The target was a SirA-like protein from Betaproteobacteria.

Target sequence: MNTPTIVDARGMEPPVPFEMAMEAVADLAPGQAVTLLLDRMPHPLFRILDRDGYRYTPTVRDDAVVEVLIERP

Starting nanobody (VHH), numbered sequentially along the chain: QVQLVESGGGLVQPGGSLRLSCAASGFSVSTNWMTWVRQAPGKGPEWIATIYGADITEYADSTKGRFTISRDNAKNTLYLQMTSLKPEDTALYYCARYLRTGENSGSEYYRGPGTQVTVSS

Predicted structure:
Amino acid sequence: MNTPTIVDARGMEPPVPFEMAMEAVADLAPGQAVTLLLDRMPHPLFRILDRDGYRYTPTVRDDAVVEVLIERP
Amino acid sequence: QVQLVESGGGLVQPGGSLRLSCAASGFSVSTNWMTWVRQAPGKGPEWIATIYGADITEYADSTKGRFTISRDNAKNTLYLQMTSLKPEDTALYYCARYLRTGENSGSEYYRGPGTQVTVSS
């Protein structure tokens, strides 16, 4: 059972959420995951994650928070 | 010395187009996150767009689909192509180099004096 690490970037203006996300991704060891909480869908991040072979699962919550689970293979 | 100088603003009619330029010196636009911000009279600054790397860009909802951020690394220049301009786009537009000084509050540092865009019939 994985204990998810949460990085909360809500309430922050770009590029701060992107910087926080990139730092969290850089800290992932193989097989680890992190969950991001964001105000907006992070399309620039997805381009990086696709390029580097990470798996990610975005979900929009009922309160409009964007939640992204990122997994390092 | 670090310097950013914006140009290309002016008076344009609704539906028109403008291309803003931001000439940088003292650092390379290709290795920095670069941002366009605008400020209308009586309002706070509004983030418009950021370029993080080659073809990695992000746009505010208010201008998405109408504005395009780009750069010319050989000329060390950042651009904002604006189309379908509206009166609510009237503002002082400035570019900024993002610097994080160990804090997460995020502020643009090293910005230019800006270039005025006025959209009016």

All effects on binding were estimated from computed structures, and none was tested experimentally.

The first design carried Trp33→Tyr in CDR1 of the binder, and the mutation was predicted to be tolerated. Tyrosine lay against target Pro15, Phe18 and Glu19, just as tryptophan had, suggesting that a smaller aromatic ring could cover this patch. With nothing gained, the starting nanobody remained the running best.

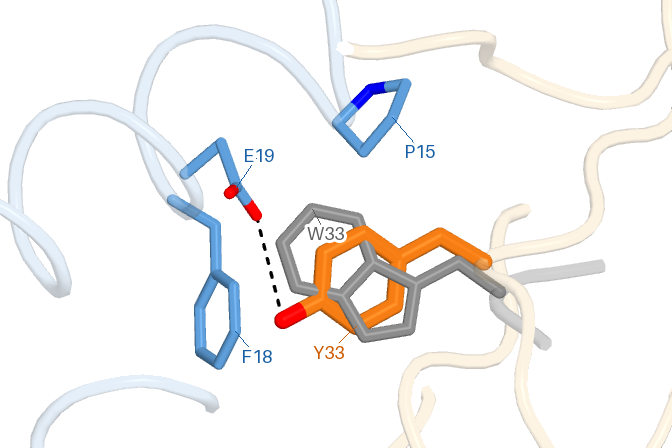
Binder Trp33→Tyr is shown with the old side chain in gray, the new one in orange, and target Pro15, Phe18 and Glu19 in blue. In every panel, a dashed line is a polar contact in that particular model; the text goes by what most predictions agree on, which may be fewer bonds.

Tyr52→Arg, in CDR2, gave a far poorer predicted binder. The tyrosine had rested on target Pro15, Phe18 and Pro44, whereas the arginine variant could not be placed reliably on the target. A flexible, charged side chain was probably a poor substitute for a ring among these nonpolar residues.

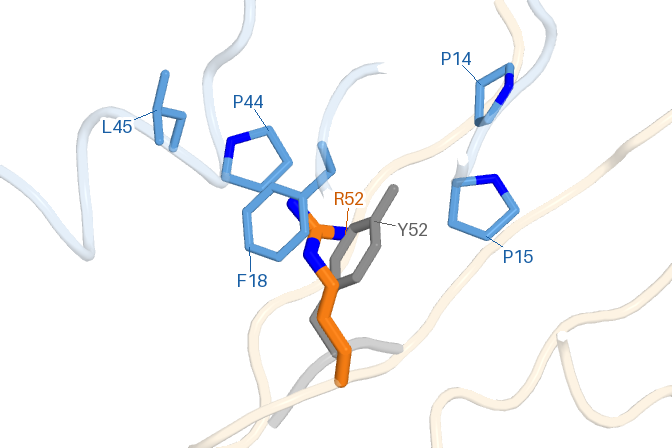
The Tyr52→Arg variant is overlaid on the earlier pose, beside target Pro14, Pro15, Phe18, Pro44 and Leu45.

With Tyr52→Phe at the same position, predicted affinity decreased sharply. Phenylalanine preserved the ring that had met target Pro15, Phe18 and Pro44, yet no dependable complex emerged. Both replacements removed the tyrosine hydroxyl, which may therefore have mattered, although the original contacts included no hydrogen bond from it to the target.

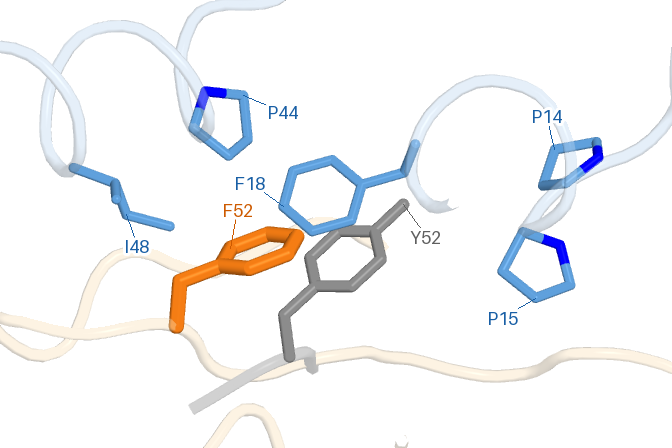
Tyr52→Phe is shown with target Pro14, Pro15, Phe18, Pro44 and Ile48.

Thr57→Arg, also in CDR2, was expected to hurt binding. Threonine had only grazed target Pro44, and the arginine variant had no well-defined binding position. So slight an original contact did not explain the decline.

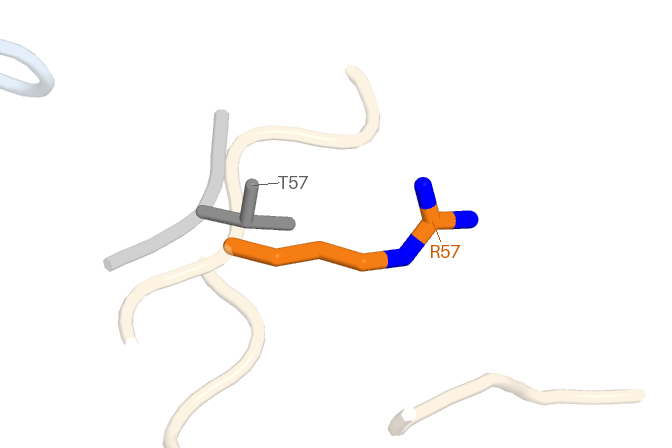
Thr57→Arg is shown with no target residue near enough to be drawn.

The next design combined Trp33→Tyr with Glu58→Met in CDR2 and was predicted to be a much poorer binder. Trp33 had covered target Pro15, Phe18 and Glu19, while Glu58 had touched target Pro14 and Pro44 and formed a salt bridge with Arg40. The variant's own contacts were uncertain. Because Trp33→Tyr alone had been tolerated, the likely cause was the replacement of glutamate with uncharged methionine, by itself or in combination.

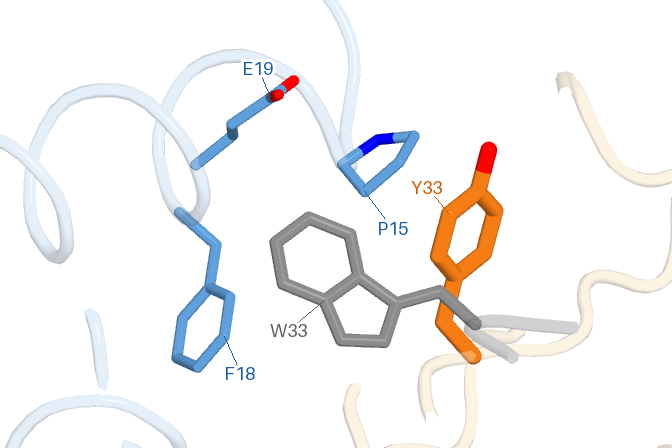
Trp33→Tyr from the double mutant is superimposed on the earlier pose, with target Pro15, Phe18 and Glu19.

Gly106→Lys, in CDR3, left predicted affinity essentially unchanged and was not retained. Neither residue made lasting contact with the target. Elsewhere in the loop, binder Arg100 lost its salt bridges to target Glu19 and Glu23, which suggested that these charge pairs were dispensable.

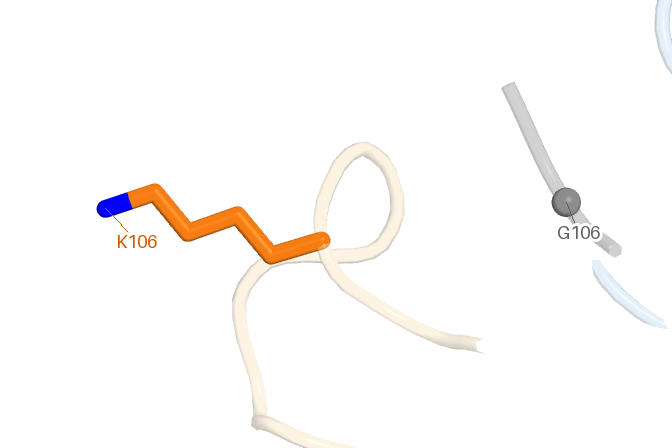
Gly106→Lys is shown with the old binder laid onto the new pose and no target residue within drawing range.

Together, Trp33→His in CDR1 and Tyr98→Arg in CDR3 were predicted to be severely damaging. Both original rings had leaned on target Pro15 and Glu19, with Trp33 also reaching Phe18, and Tyr98 touching Val16 and hydrogen bonding to Glu19. The variant yielded no trustworthy arrangement. More polar side chains may have covered this surface poorly, but the two effects could not be separated.

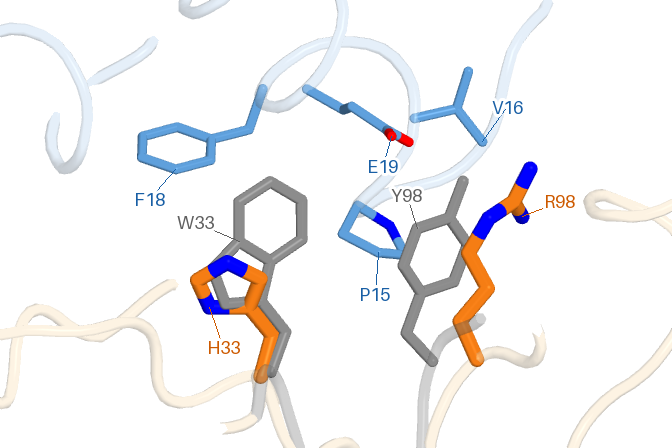
Tyr98→Arg and Trp33→His are overlaid on the earlier pose, next to target Pro15, Val16, Phe18 and Glu19.

Arg100→Tyr, in CDR3, produced a large decrease in predicted affinity. Arginine had lain against target Glu19 and paired with the charges of both Glu19 and Glu23, while the tyrosine variant's placement was unresolved. A positive residue may have suited this acidic neighborhood. Loss of the salt bridges alone was an inadequate explanation, since they had vanished without penalty in the Gly106→Lys design.

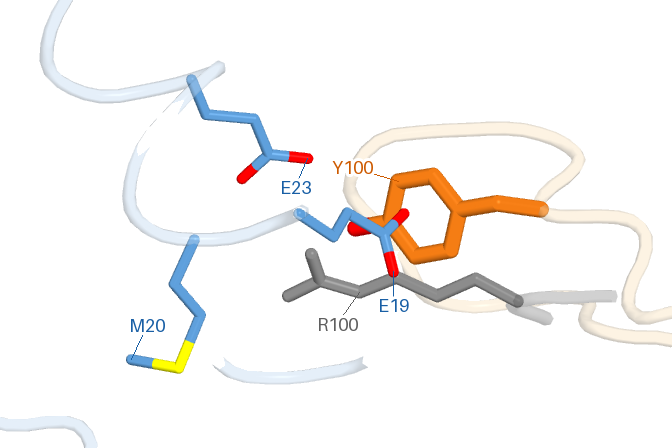
Arg100→Tyr is laid onto the earlier pose, with target Glu19, Met20 and Glu23.

A design pairing Glu58→Trp with Tyr98→Val was a far poorer predicted binder. It gave up the carboxylate that had engaged target Arg40 and the tyrosine that had hydrogen bonded to target Glu19, and no credible binding geometry was obtained. Added bulk near target Pro14 and Pro44, or reduced coverage of Pro15 and Val16, could also have contributed.

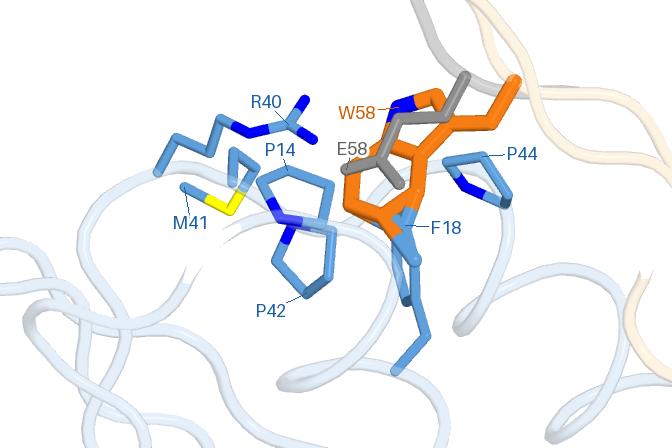
Glu58→Trp is shown among target Pro14, Phe18, Arg40, Met41, Pro42 and Pro44.

The CDR3 mutations Asn104→Asp and Gly106→Lys were jointly predicted to be neutral, and the running best did not change. Neither position engaged the target consistently before or after, which probably left room for the new charges. Binder Arg100 lost its salt bridge to target Glu23, again at no evident cost.

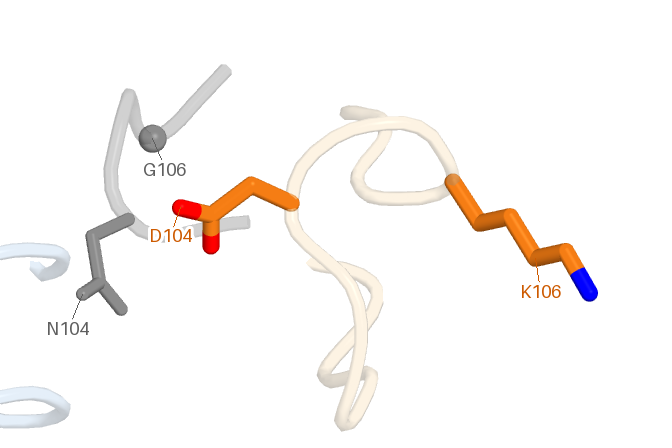
Asn104→Asp and Gly106→Lys are shown with the old binder superimposed on the new pose and no target residue close enough to draw.

Thr57→Ala in CDR2, combined with Gly106→Tyr in CDR3, was expected to hurt binding greatly. Thr57 had merely brushed target Pro44 and Gly106 had no stable partner, yet the variant could not be positioned with confidence. These contacts did not account for the result. Altered loop shape was one possibility, as both replacements of Thr57 had accompanied a decline.

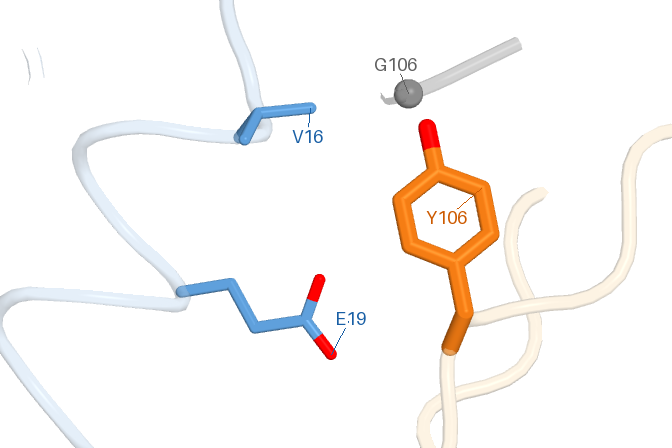
Gly106→Tyr is overlaid on the earlier pose, near target Val16 and Glu19.

When Trp33→Phe and Glu58→Val were introduced together, predicted affinity fell steeply, and the new contacts could not be established. Phenylalanine offered a smaller ring to target Pro15, Phe18 and Glu19, and valine had no charge to pair with target Arg40. Every design replacing Glu58 had fared badly, which pointed to a preference for glutamate, although each had carried a second mutation.

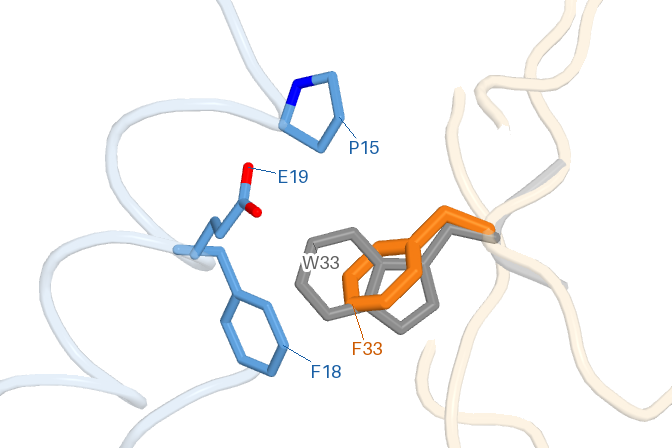
Trp33→Phe is superimposed on the earlier pose, beside target Pro15, Phe18 and Glu19.

Arg100→Leu with Ser105→Asn, both in CDR3, was predicted to be highly damaging. Ser105 had made no persistent target contact, whereas Arg100 had faced target Glu19 and Glu23. The variant's binding mode was indeterminate. Its resemblance to Arg100→Tyr implicated loss of the arginine, without excluding an effect of Asn105.

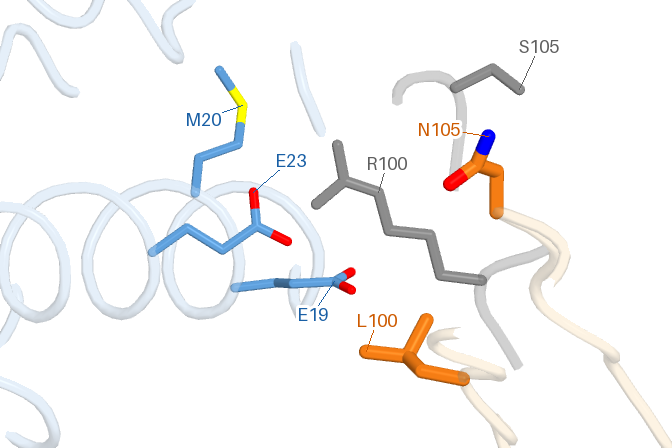
Arg100→Leu and Ser105→Asn are laid onto the earlier pose, with target Glu19, Met20 and Glu23.

Gly53→Glu in CDR2, combined with Ser105→Gly in CDR3, gave a better predicted binder. Gly53 had lacked a regular partner, but glutamate lay against target Ile48 and formed a salt bridge with Arg51, matching its methylene groups to a nonpolar residue and its carboxylate to a basic one. Position 105 stayed out of steady contact. Binder Ile56 gained packing against target Arg47, while the backbone hydrogen bond between binder Asp55 and Arg47 disappeared, as did the salt bridges of binder Arg100. Glu53 was the more plausible source of the gain, though it was not tested alone. This design became the running best, and both mutations were carried forward.

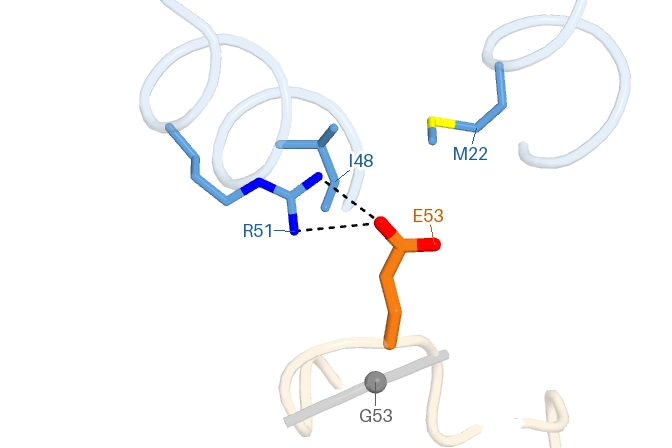
Gly53→Glu is shown with target Met22, Ile48 and Arg51.

On that background, Thr101→Ala in CDR3 increased predicted affinity greatly. Threonine had made both a side-chain and a backbone hydrogen bond to target Glu19. Alanine kept the backbone bond and settled against target Val16. Binder Thr50 also came into contact with target Pro15, while binder Trp47 and Tyr98 lost their packing against target Arg40 and Val16, respectively. A small methyl side chain may have fitted beside the valine well enough to outweigh the lost hydrogen bond. The mutation was kept in the new running best.

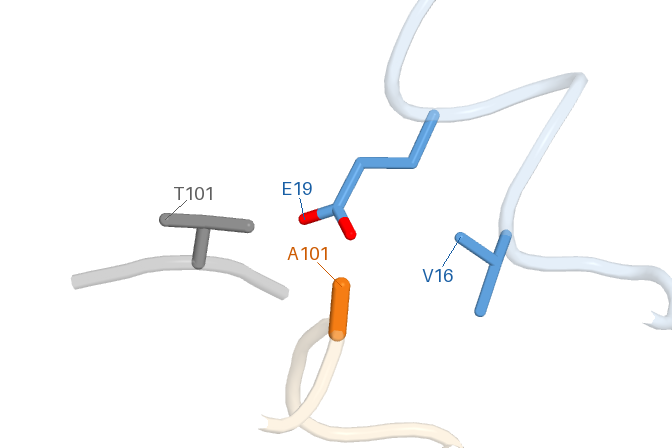
Thr101→Ala is shown with target Val16 and Glu19, with the old binder overlaid on the new pose.

Tyr109→Lys, in CDR3, made this running best a much poorer predicted binder. Tyrosine had only skimmed target Pro14 and Pro15, and lysine held no consistent contact. The packing of binder Thr50 on target Pro15 and of binder Ala101 on target Val16 was also lost. The ring may thus have supported the surrounding binding surface despite contributing little direct contact.

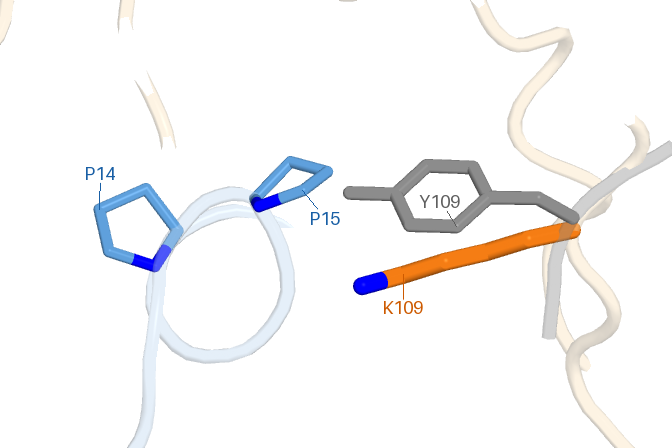
Tyr109→Lys is shown beside target Pro14 and Pro15.

The best design overall carried Gly53→Glu, Thr101→Ala and Ser105→Gly. It was a far better predicted binder than the starting nanobody, and its interface was modeled with moderate confidence.

Final sequence: QVQLVESGGGLVQPGGSLRLSCAASGFSVSTNWMTWVRQAPGKGPEWIATIYEADITEYADSTKGRFTISRDNAKNTLYLQMTSLKPEDTALYYCARYLRAGENGGSEYYRGPGTQVTVSS

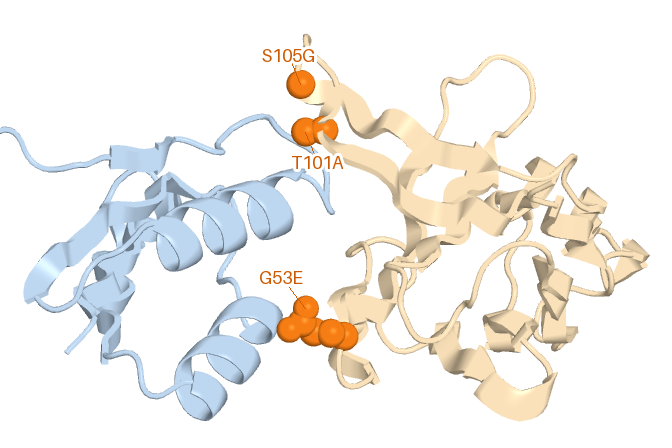
The whole final complex is shown with the target in pale blue, the binder in pale orange and the side chains that differ from the start as orange spheres.

Overall, the predictions favored aromatic coverage of the target surface around Pro15, supplied by binder Trp33, Tyr52 and Tyr98, with Tyr98 also hydrogen bonding to target Glu19. Position 33 accepted tyrosine, whereas position 52 did not accept even phenylalanine. Around these rings, binder Trp47 met target Glu13 and Pro14, Thr50 met Pro15, and Ile56 lay along Pro44, Arg47 and Ile48. The clearest gain came from a small nonpolar residue at binder position 101, next to target Val16. Glutamate appeared favorable at position 53, facing target Ile48 and Arg51, and at position 58, against target Pro14 and Pro44. Both glutamate preferences rested on paired mutations, and the Glu58 salt bridge was not among the final contacts.

The predictions argued against replacing binder Tyr52, putting lysine at 109 or arginine at 57, and exchanging Arg100 for an uncharged residue, at least in the starting background. Designs that replaced Tyr98 alongside another residue also fared poorly. New charges at the noncontacting positions 104 and 106 were tolerated but brought no predicted advantage.